Target, an ASCH domain-containing protein: MKNLQLAVKSEYFDAIKSGEKTEEYRLVNDYWWERLVGRDFDRLIITKGYPKRDDESRRIECKYRGYEIKEITHPHFGSEPVEVFSIKVEL

Starting design, an 86-residue minibinder: QLESDLEYFLRKAQKKERRGARLSRRYFRRFQILLERAAEKVEGNPRKYRAIREMLDELERRFPGGRPSASYMVREVREVLRILRQ

Co-folded model of the target and the binder:
Amino acid sequence: MKNLQLAVKSEYFDAIKSGEKTEEYRLVNDYWWERLVGRDFDRLIITKGYPKRDDESRRIECKYRGYEIKEITHPHFGSEPVEVFSIKVEL
Amino acid sequence: QLESDLEYFLRKAQKKERRGARLSRRYFRRFQILLERAAEKVEGNPRKYRAIREMLDELERRFPGGRPSASYMVREVREVLRILRQ
């Protein structure tokens, strides 16, 4: 069993848990290219920050459903379009 | 998932081809990684594995500077998709 673990900010964790947020972005860079492309994961684990392993309240598990590569413009990344992995986080 | 990544790569190469532009060294390096992962995925099928390994070897020989033409890359991406879909 192979797991992909993503740490997110508290507000994003809550939005994922509620179903309001169904995508999580990561920049397309060398680190994430190596970690995601052509890799098979069984489960996706979302954490609120970096909790201890046994803290179930800050941890969500769901089926890993892959990603889509797309361009976005977002104030967080500046004014130019950037490529992102849009990781599906549907529970 | 590899197929959707390759479809994205195909679209980027086709845009460059229509504009008469070349693809970046980054695109080329990332395509090589995609091929390595495709080889891993099909390593249980000797014919597919060999076909992808030969593509990797040819890319390294043909483009030591890592700047292939857009037309060449369109053909390469299509060939990988064909192999994976067999």
């Amino acid at each position: 069993m192979k797991n992909l673990q993503l740490a997110v900010k508290s507000e994003y964790f809550d939005a994922i848990k509620s179903g309001e947020k169904t995508e999580e972005y990561r920049l397309v860079n060398d680190y994430w290219w190596e970690r995601l492309v052509g890799r098979d994961f069984d489960r996706l684990i979302i954490t609120k920050g970096y909790p201890k392993r046994d803290d179930e309240s800050r941890r969500i598990e769901c089926k890993y459903r892959g990603y889509e590569i797309k361009e976005i413009t977002h104030p967080h990344f500046g004014s130019e379009p950037v490529e992102v992995f849009s990781i599906k986080v549907e529970l | 998932q590899l197929e959707s990544d390759l479809e994205y790569f195909l679209r980027k190469a086709q845009k460059k081809e229509r504009r008469g532009a070349r693809l970046s060294r980054r695109y080329f390096r990332r395509f090589q990684i995609l091929l390595e992962r495709a080889a891993e995925k099909v390593e249980g099928n000797p014919r597919k594995y060999r076909a992808i390994r030969e593509m990797l070897d040819e890319l390294e020989r043909r483009f030591p500077g890592g700047r292939p033409s857009a037309s060449y890359m369109v053909r390469e991406v299509r060939e990988v998709l064909r192999i994976l879909r067999q």

The site on the target comprised helical residues Asp30, Trp33 and Glu34, strand residues Tyr67, Ile69 and Glu83, and loop residues Val28, Asn29, Val37, Gly38, Arg39, Tyr64 and Gly66. The binder approached it with its N-terminus and first two helices. All structures and binding effects described here were predicted by computation, not measured. Each design was made from, and compared with, the best one so far, called the reference.

## Design 1: D5K

D5K made the modelled interaction much weaker. Asp5, in the binder's first helix, had rested against target Tyr67 and hydrogen-bonded to it. The lysine variant could not be placed reliably on the target. A short hydrogen-bond acceptor probably suited this spot better than a long, positive side chain.

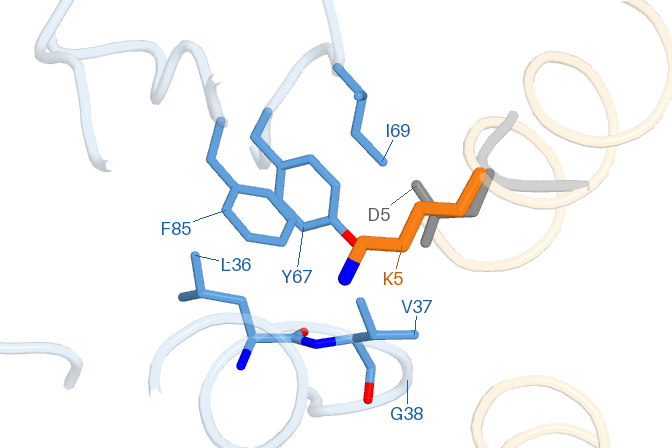
D5K overlaid on the reference pose near target Val37, Tyr67 and Ile69, with the old side chain gray, the new one orange and target residues blue. These views use one predicted model apiece and draw its polar contacts as dashes; some don't hold up in repeat predictions, and the text doesn't count them.

## Design 2: Y8E

With Y8E, the modelled interaction weakened. Tyr8, also in the binder's first helix, had lain against target Ile69 and Glu83 and hydrogen-bonded to the latter. The variant's binding mode was uncertain, but glutamate would remove the aromatic surface and bring a negative charge toward target Glu83.

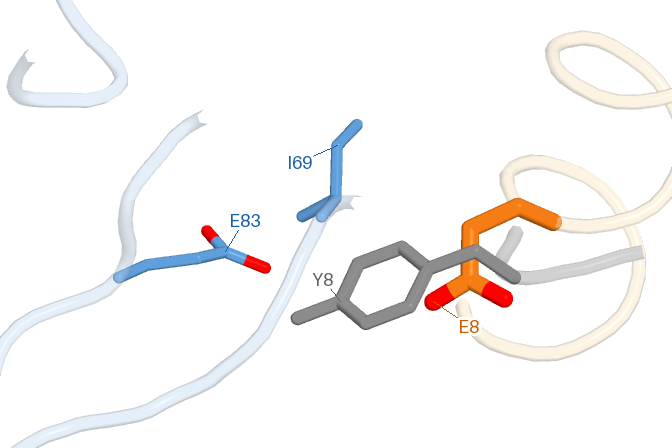
Y8E with target Ile69 and Glu83.

## Design 3: Q1M/R37D

Q1M/R37D sharply weakened the modelled interaction, and no dependable pose emerged. Binder Gln1 had touched target Tyr67 and hydrogen-bonded to its backbone. Arg37, in the binder's second helix, had hydrogen-bonded to the backbone of target Glu34 and Val37, formed a salt bridge with Glu34 and lain along Gly38 and Arg39. Aspartate cannot donate such bonds and might repel target Glu34, although this design did not separate the swaps.

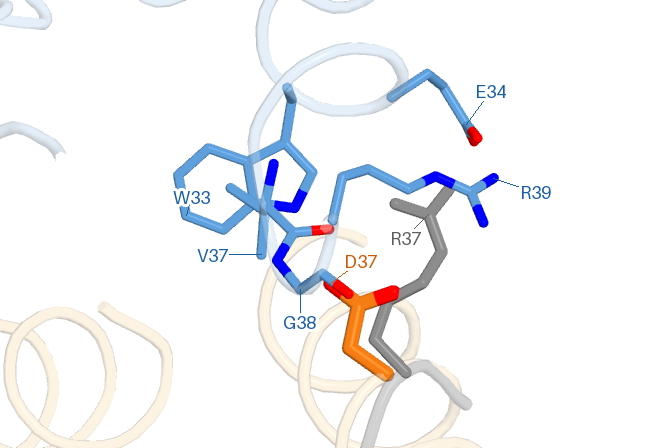
R37D overlaid on the reference pose beside target Glu34, Val37, Gly38 and Arg39.

## Design 4: L2H/E40Y

L2H/E40Y left the modelled interaction essentially unchanged. Binder His2 sat against target Gly38, as leucine had. Binder Glu40 had only grazed target Arg39, and tyrosine found no lasting partner, so both positions appeared peripheral. Elsewhere, binder Tyr8 gained contact with target Trp33 while binder Phe9 lost it, and binder Arg26 formed a salt bridge with target Asp30. Neither swap was kept.

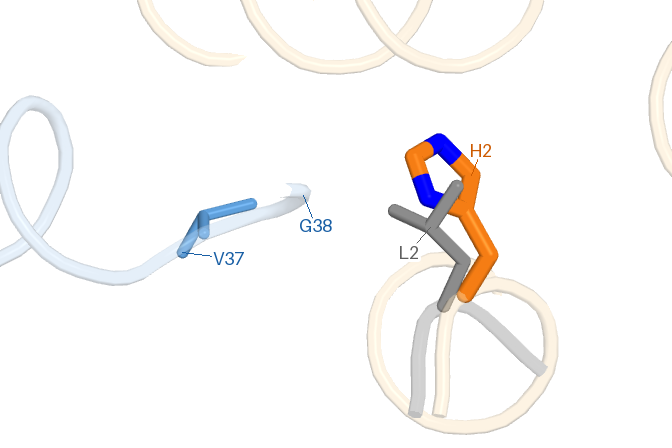
L2H with target Val37 and Gly38.

## Design 5: K12N/R37E

The modelled interaction was far weaker after K12N/R37E. Lys12, in the binder's first helix, and binder Arg37 had formed salt bridges with target Glu83 and Glu34, respectively. The variant had no trustworthy pose. Removing one positive charge and reversing another plausibly suited this acidic surface poorly, but either swap could have dominated.

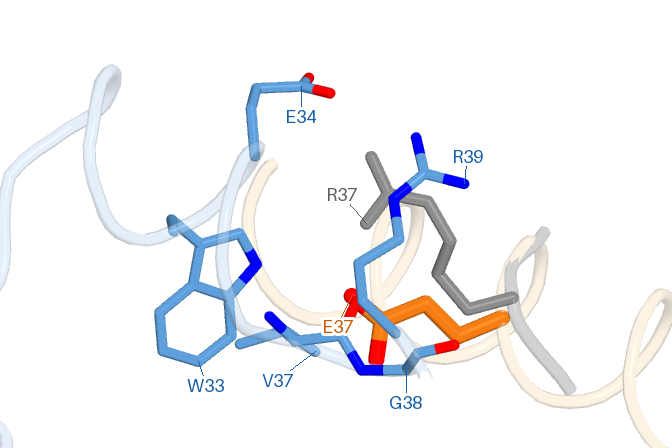
R37E overlaid on the reference pose near target Glu34, Val37 and Arg39.

## Design 6: R30K/I33L

R30K/I33L produced a much weaker modelled interaction, with no well-defined pose. In the binder's second helix, Arg30 had formed salt bridges with target Asp30 and Glu83 and a main-chain hydrogen bond with target Trp33. Both it and binder Ile33 had leaned on that tryptophan. Lysine keeps the charge but lacks arginine's flat guanidinium group, and leucine branches differently from isoleucine, so side-chain shape may have mattered at either position.

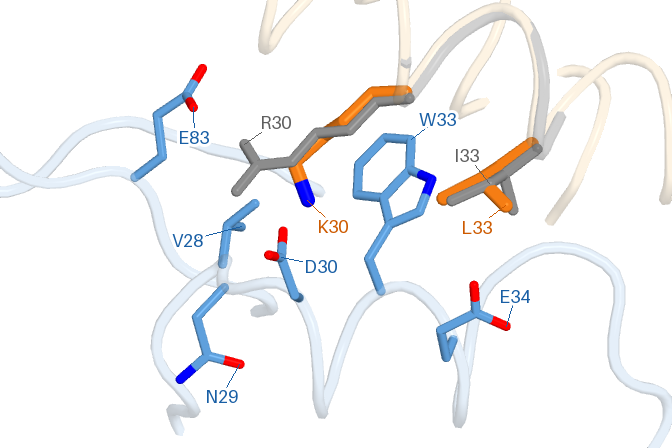
R30K/I33L overlaid on the reference pose with target Asp30, Trp33 and Glu83.

## Design 7: Q1M/Y8W

Q1M/Y8W strengthened the modelled interaction. Binder Trp8 kept tyrosine's contacts with target Ile69 and Glu83, including the hydrogen bond to Glu83, and also reached target Val28 and Trp33. Binder Met1 gave up glutamine's hydrogen bond and only brushed target Tyr67. The larger indole ring, which covers more nonpolar surface while still donating a hydrogen bond, was the likelier source of the gain, though neither swap was tested alone.

Nearby, binder Asp5 and Arg26 gained contact with target Val37 and Asp30, respectively. Binder Leu2 drew away from target Gly38, binder Phe9 left target Trp33, and binder Arg37 lost its salt bridge with target Glu34. Both swaps were carried forward in the new reference.

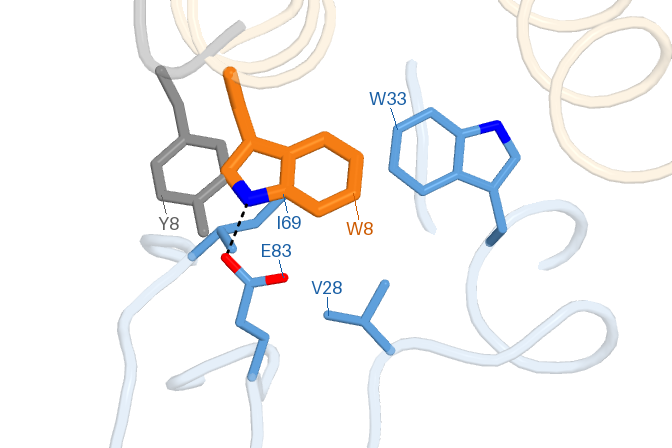
Y8W with target Val28, Trp33, Ile69 and Glu83.

## Design 8: R37N

R37N alone made the modelled interaction much weaker. Binder Asn37 still touched target Gly38 and hydrogen-bonded to the backbone of target Val37, but it lost arginine's bond to the Glu34 backbone and its contact with Arg39. Binder Asp5 and Leu34 also lost contact with target Val37. Arginine's reach and hydrogen-bond donors apparently outweighed the cost of lying near the positive target Arg39.

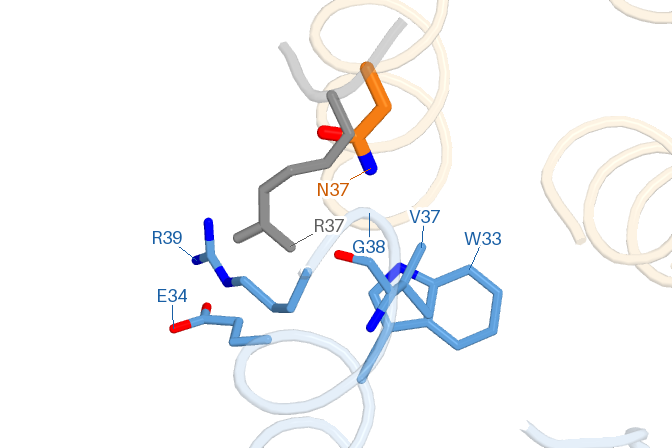
R37N with target Glu34, Val37, Gly38 and Arg39.

## Design 9: W8K

Following W8K, the modelled interaction weakened greatly and the binder's placement became unreliable. Lysine could in principle pair with target Glu83, but it offers no ring to cover target Val28, Trp33 and Ile69 as binder Trp8 had. With both charges now having fared poorly, binder position 8 seemed to need aromatic bulk.

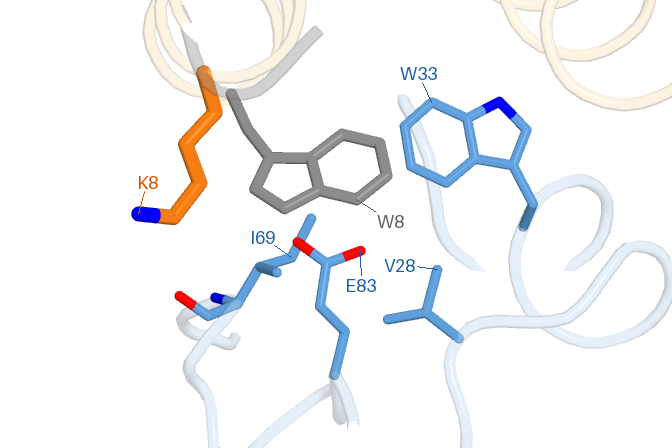
W8K with target Val28, Trp33, Ile69 and Glu83.

## Design 10: R30W

The modelled interaction grew stronger with R30W. In the reference, binder Arg30 had touched target Asn29 and Trp33 and formed a salt bridge with target Asp30. Tryptophan replaced that bridge with a hydrogen bond to Asp30, kept the main-chain bond with Trp33, and spread across target Val28, Asn29, Asp30 and Trp33. A broad ring with its own hydrogen-bond donor apparently more than made up for the lost charge. This design became the reference.

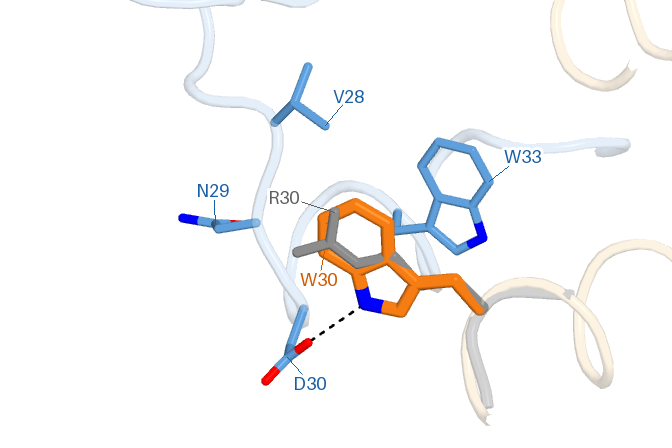
R30W with target Val28, Asn29, Asp30 and Trp33.

## Design 11: E54R

E54R had no appreciable effect on the modelled interaction. Position 54 lay in the binder's third helix, where neither glutamate nor arginine made a persistent contact with the target. Its distance from the interface probably explained why the charge reversal was tolerated. The swap was not retained.

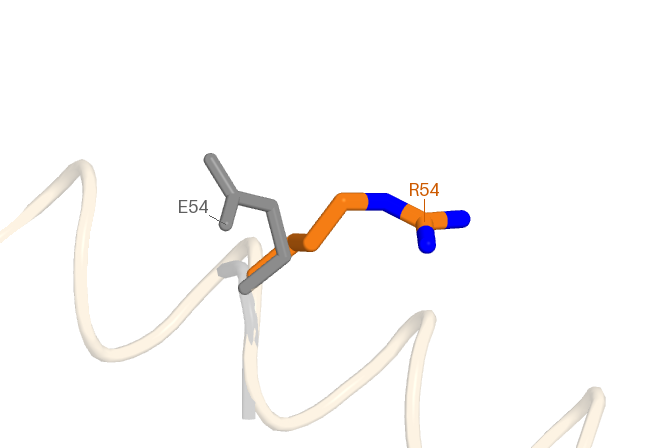
E54R, with no target residue close enough to be drawn.

## Design 12: W30K/R37E

W30K/R37E led to a far weaker modelled interaction and an unresolved binding mode. Lysine removed the binder ring that had covered target Val28 to Asp30 and Trp33. Glutamate removed the binder arginine that had donated hydrogen bonds to the backbone of target Glu34 and Val37. Either loss could have been costly, and their shares remained unknown.

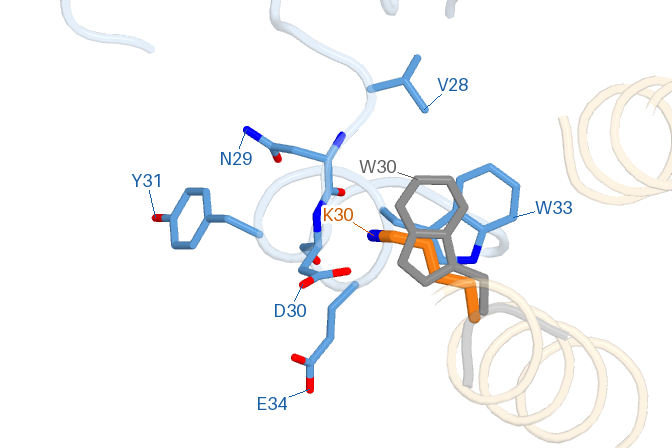
W30K overlaid on the reference pose near target Val28, Asn29, Asp30 and Trp33.

## Design 13: L2V/R37L

With L2V/R37L, the modelled interaction became much weaker. Binder Leu2 had only skimmed target Val37 and Gly38, and valine made no consistent contact. Binder Leu37 lay against those same residues but could not supply arginine's hydrogen bonds, probably the more important change.

The losses spread along the interface. Binder Trp8 left target Val28, while target Trp33 lost its contact with binder Ile33 and its main-chain bond with binder Trp30. Binder Lys12 did gain packing against target Glu83.

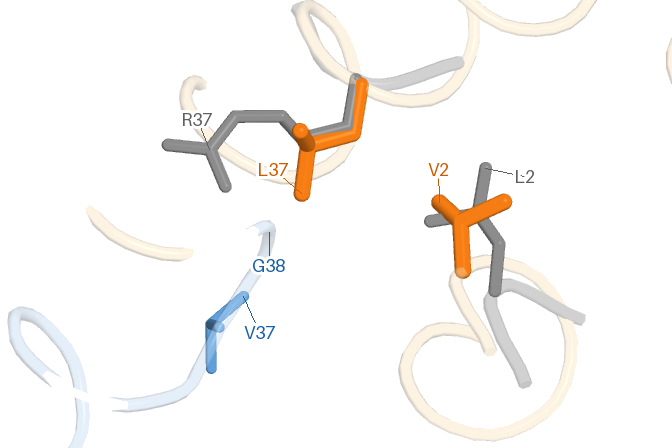
L2V/R37L with target Val37 and Gly38, showing the old binder overlaid on the new pose.

## Design 14: M1L/W30F

M1L/W30F greatly weakened the modelled interaction, leaving no credible pose. In the reference, binder Met1 had rested on target Gly66 and Tyr67. Phenylalanine kept binder position 30 aromatic, but its ring is smaller than tryptophan's and cannot hydrogen-bond to target Asp30. That offered a plausible explanation, although the branched leucine at the N-terminus may also have contributed.

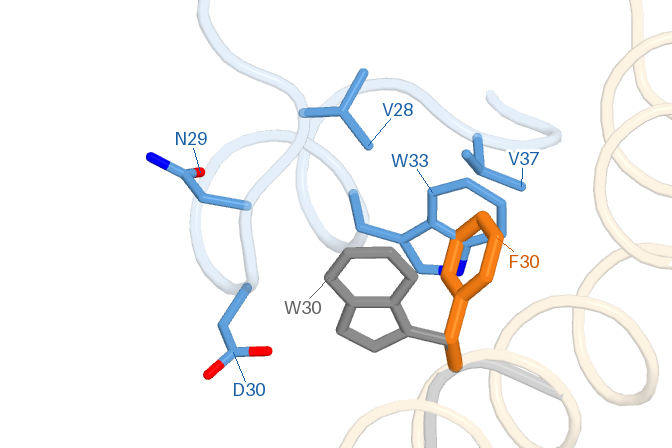
W30F overlaid on the reference pose with target Val28, Asn29, Asp30 and Trp33.

## Design 15: L34P

L34P gave a weaker modelled interaction. Leu34, in the binder's second helix, had nestled against target Trp33 and Val37, whereas proline touched only Val37. Its shorter reach probably left the target tryptophan less covered. Proline also lacks the backbone NH that helps hold a helix together, which may have added to the cost.

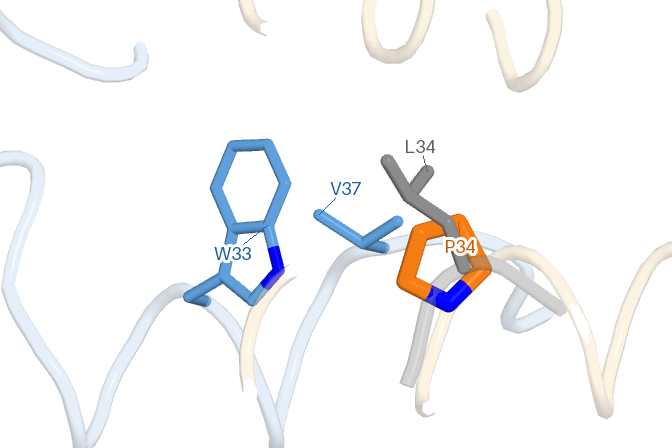
L34P with target Trp33 and Val37.

## Design 16: L34N

The modelled interaction was much weaker with L34N, and the binder could not be positioned with confidence. Asparagine approaches leucine in size but would present a polar amide to the nonpolar surfaces of target Trp33 and Val37. Its poorer showing than proline suggested that hydrophobic character mattered particularly at binder position 34.

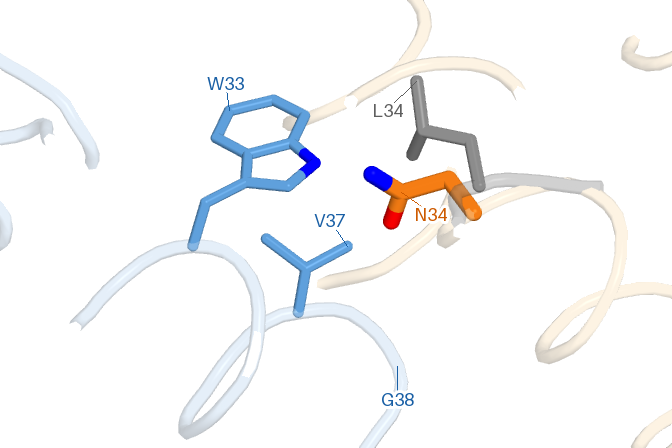
L34N overlaid on the reference pose beside target Trp33, Val37 and Gly38.

## Design 17: R37T

R37T weakened the modelled interaction. Binder Thr37 touched only target Gly38 and made none of arginine's hydrogen bonds to the target backbone. Binder Ile33 shifted from target Glu34 to Val37, and binder Leu34 lost contact with that valine. The result again suggested a need for a long hydrogen-bond donor. The contacts did not explain why threonine cost less than asparagine had in the earlier reference.

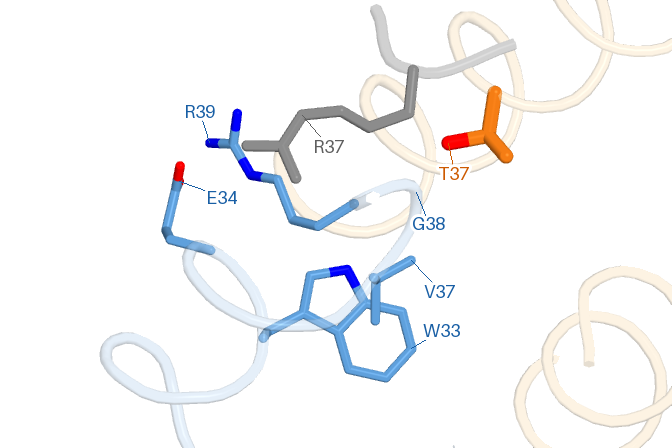
R37T with target Glu34, Val37, Gly38 and Arg39.

## Final design

Design 10, carrying Q1M/Y8W/R30W, was the best overall. Its modelled interaction was much stronger than that of the starting design, and its interface was predicted with confidence.

Final sequence: MLESDLEWFLRKAQKKERRGARLSRRYFRWFQILLERAAEKVEGNPRKYRAIREMLDELERRFPGGRPSASYMVREVREVLRILRQ

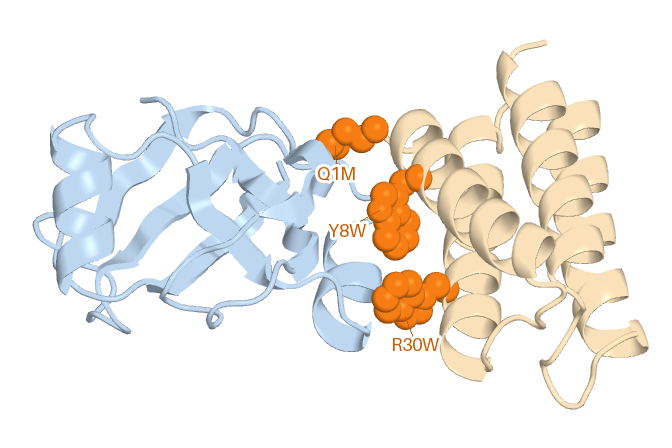
The final complex, with the target pale blue, the binder pale orange and the side chains that differ from the start shown as orange spheres.

The predictions favored a binder that surrounded target Trp33 with aromatic and aliphatic side chains. Tryptophans at binder positions 8 and 30 each combined broad packing with a hydrogen bond to an acidic target residue, Glu83 and Asp30 respectively. Hydrophobic Leu34 covered target Trp33 and Val37, with binder Ile33 alongside.

Around this core, the predictions favored Arg37, whose long side chain hydrogen-bonded to the backbone of target Glu34 and Val37, and Asp5, which hydrogen-bonded to target Tyr67. Binder Lys12 and Arg26 formed salt bridges with target Glu83 and Asp30, and binder Met1 rested on target Gly66 and Tyr67, but their individual value was not established. Binder positions 2, 40 and 54 appeared to matter little.

The predictions argued against lysine at binder position 5, charged residues at 8, proline or asparagine at 34, and shorter side chains at 37. Lysine and phenylalanine at binder position 30 also looked unfavorable, although both were tried only alongside other swaps.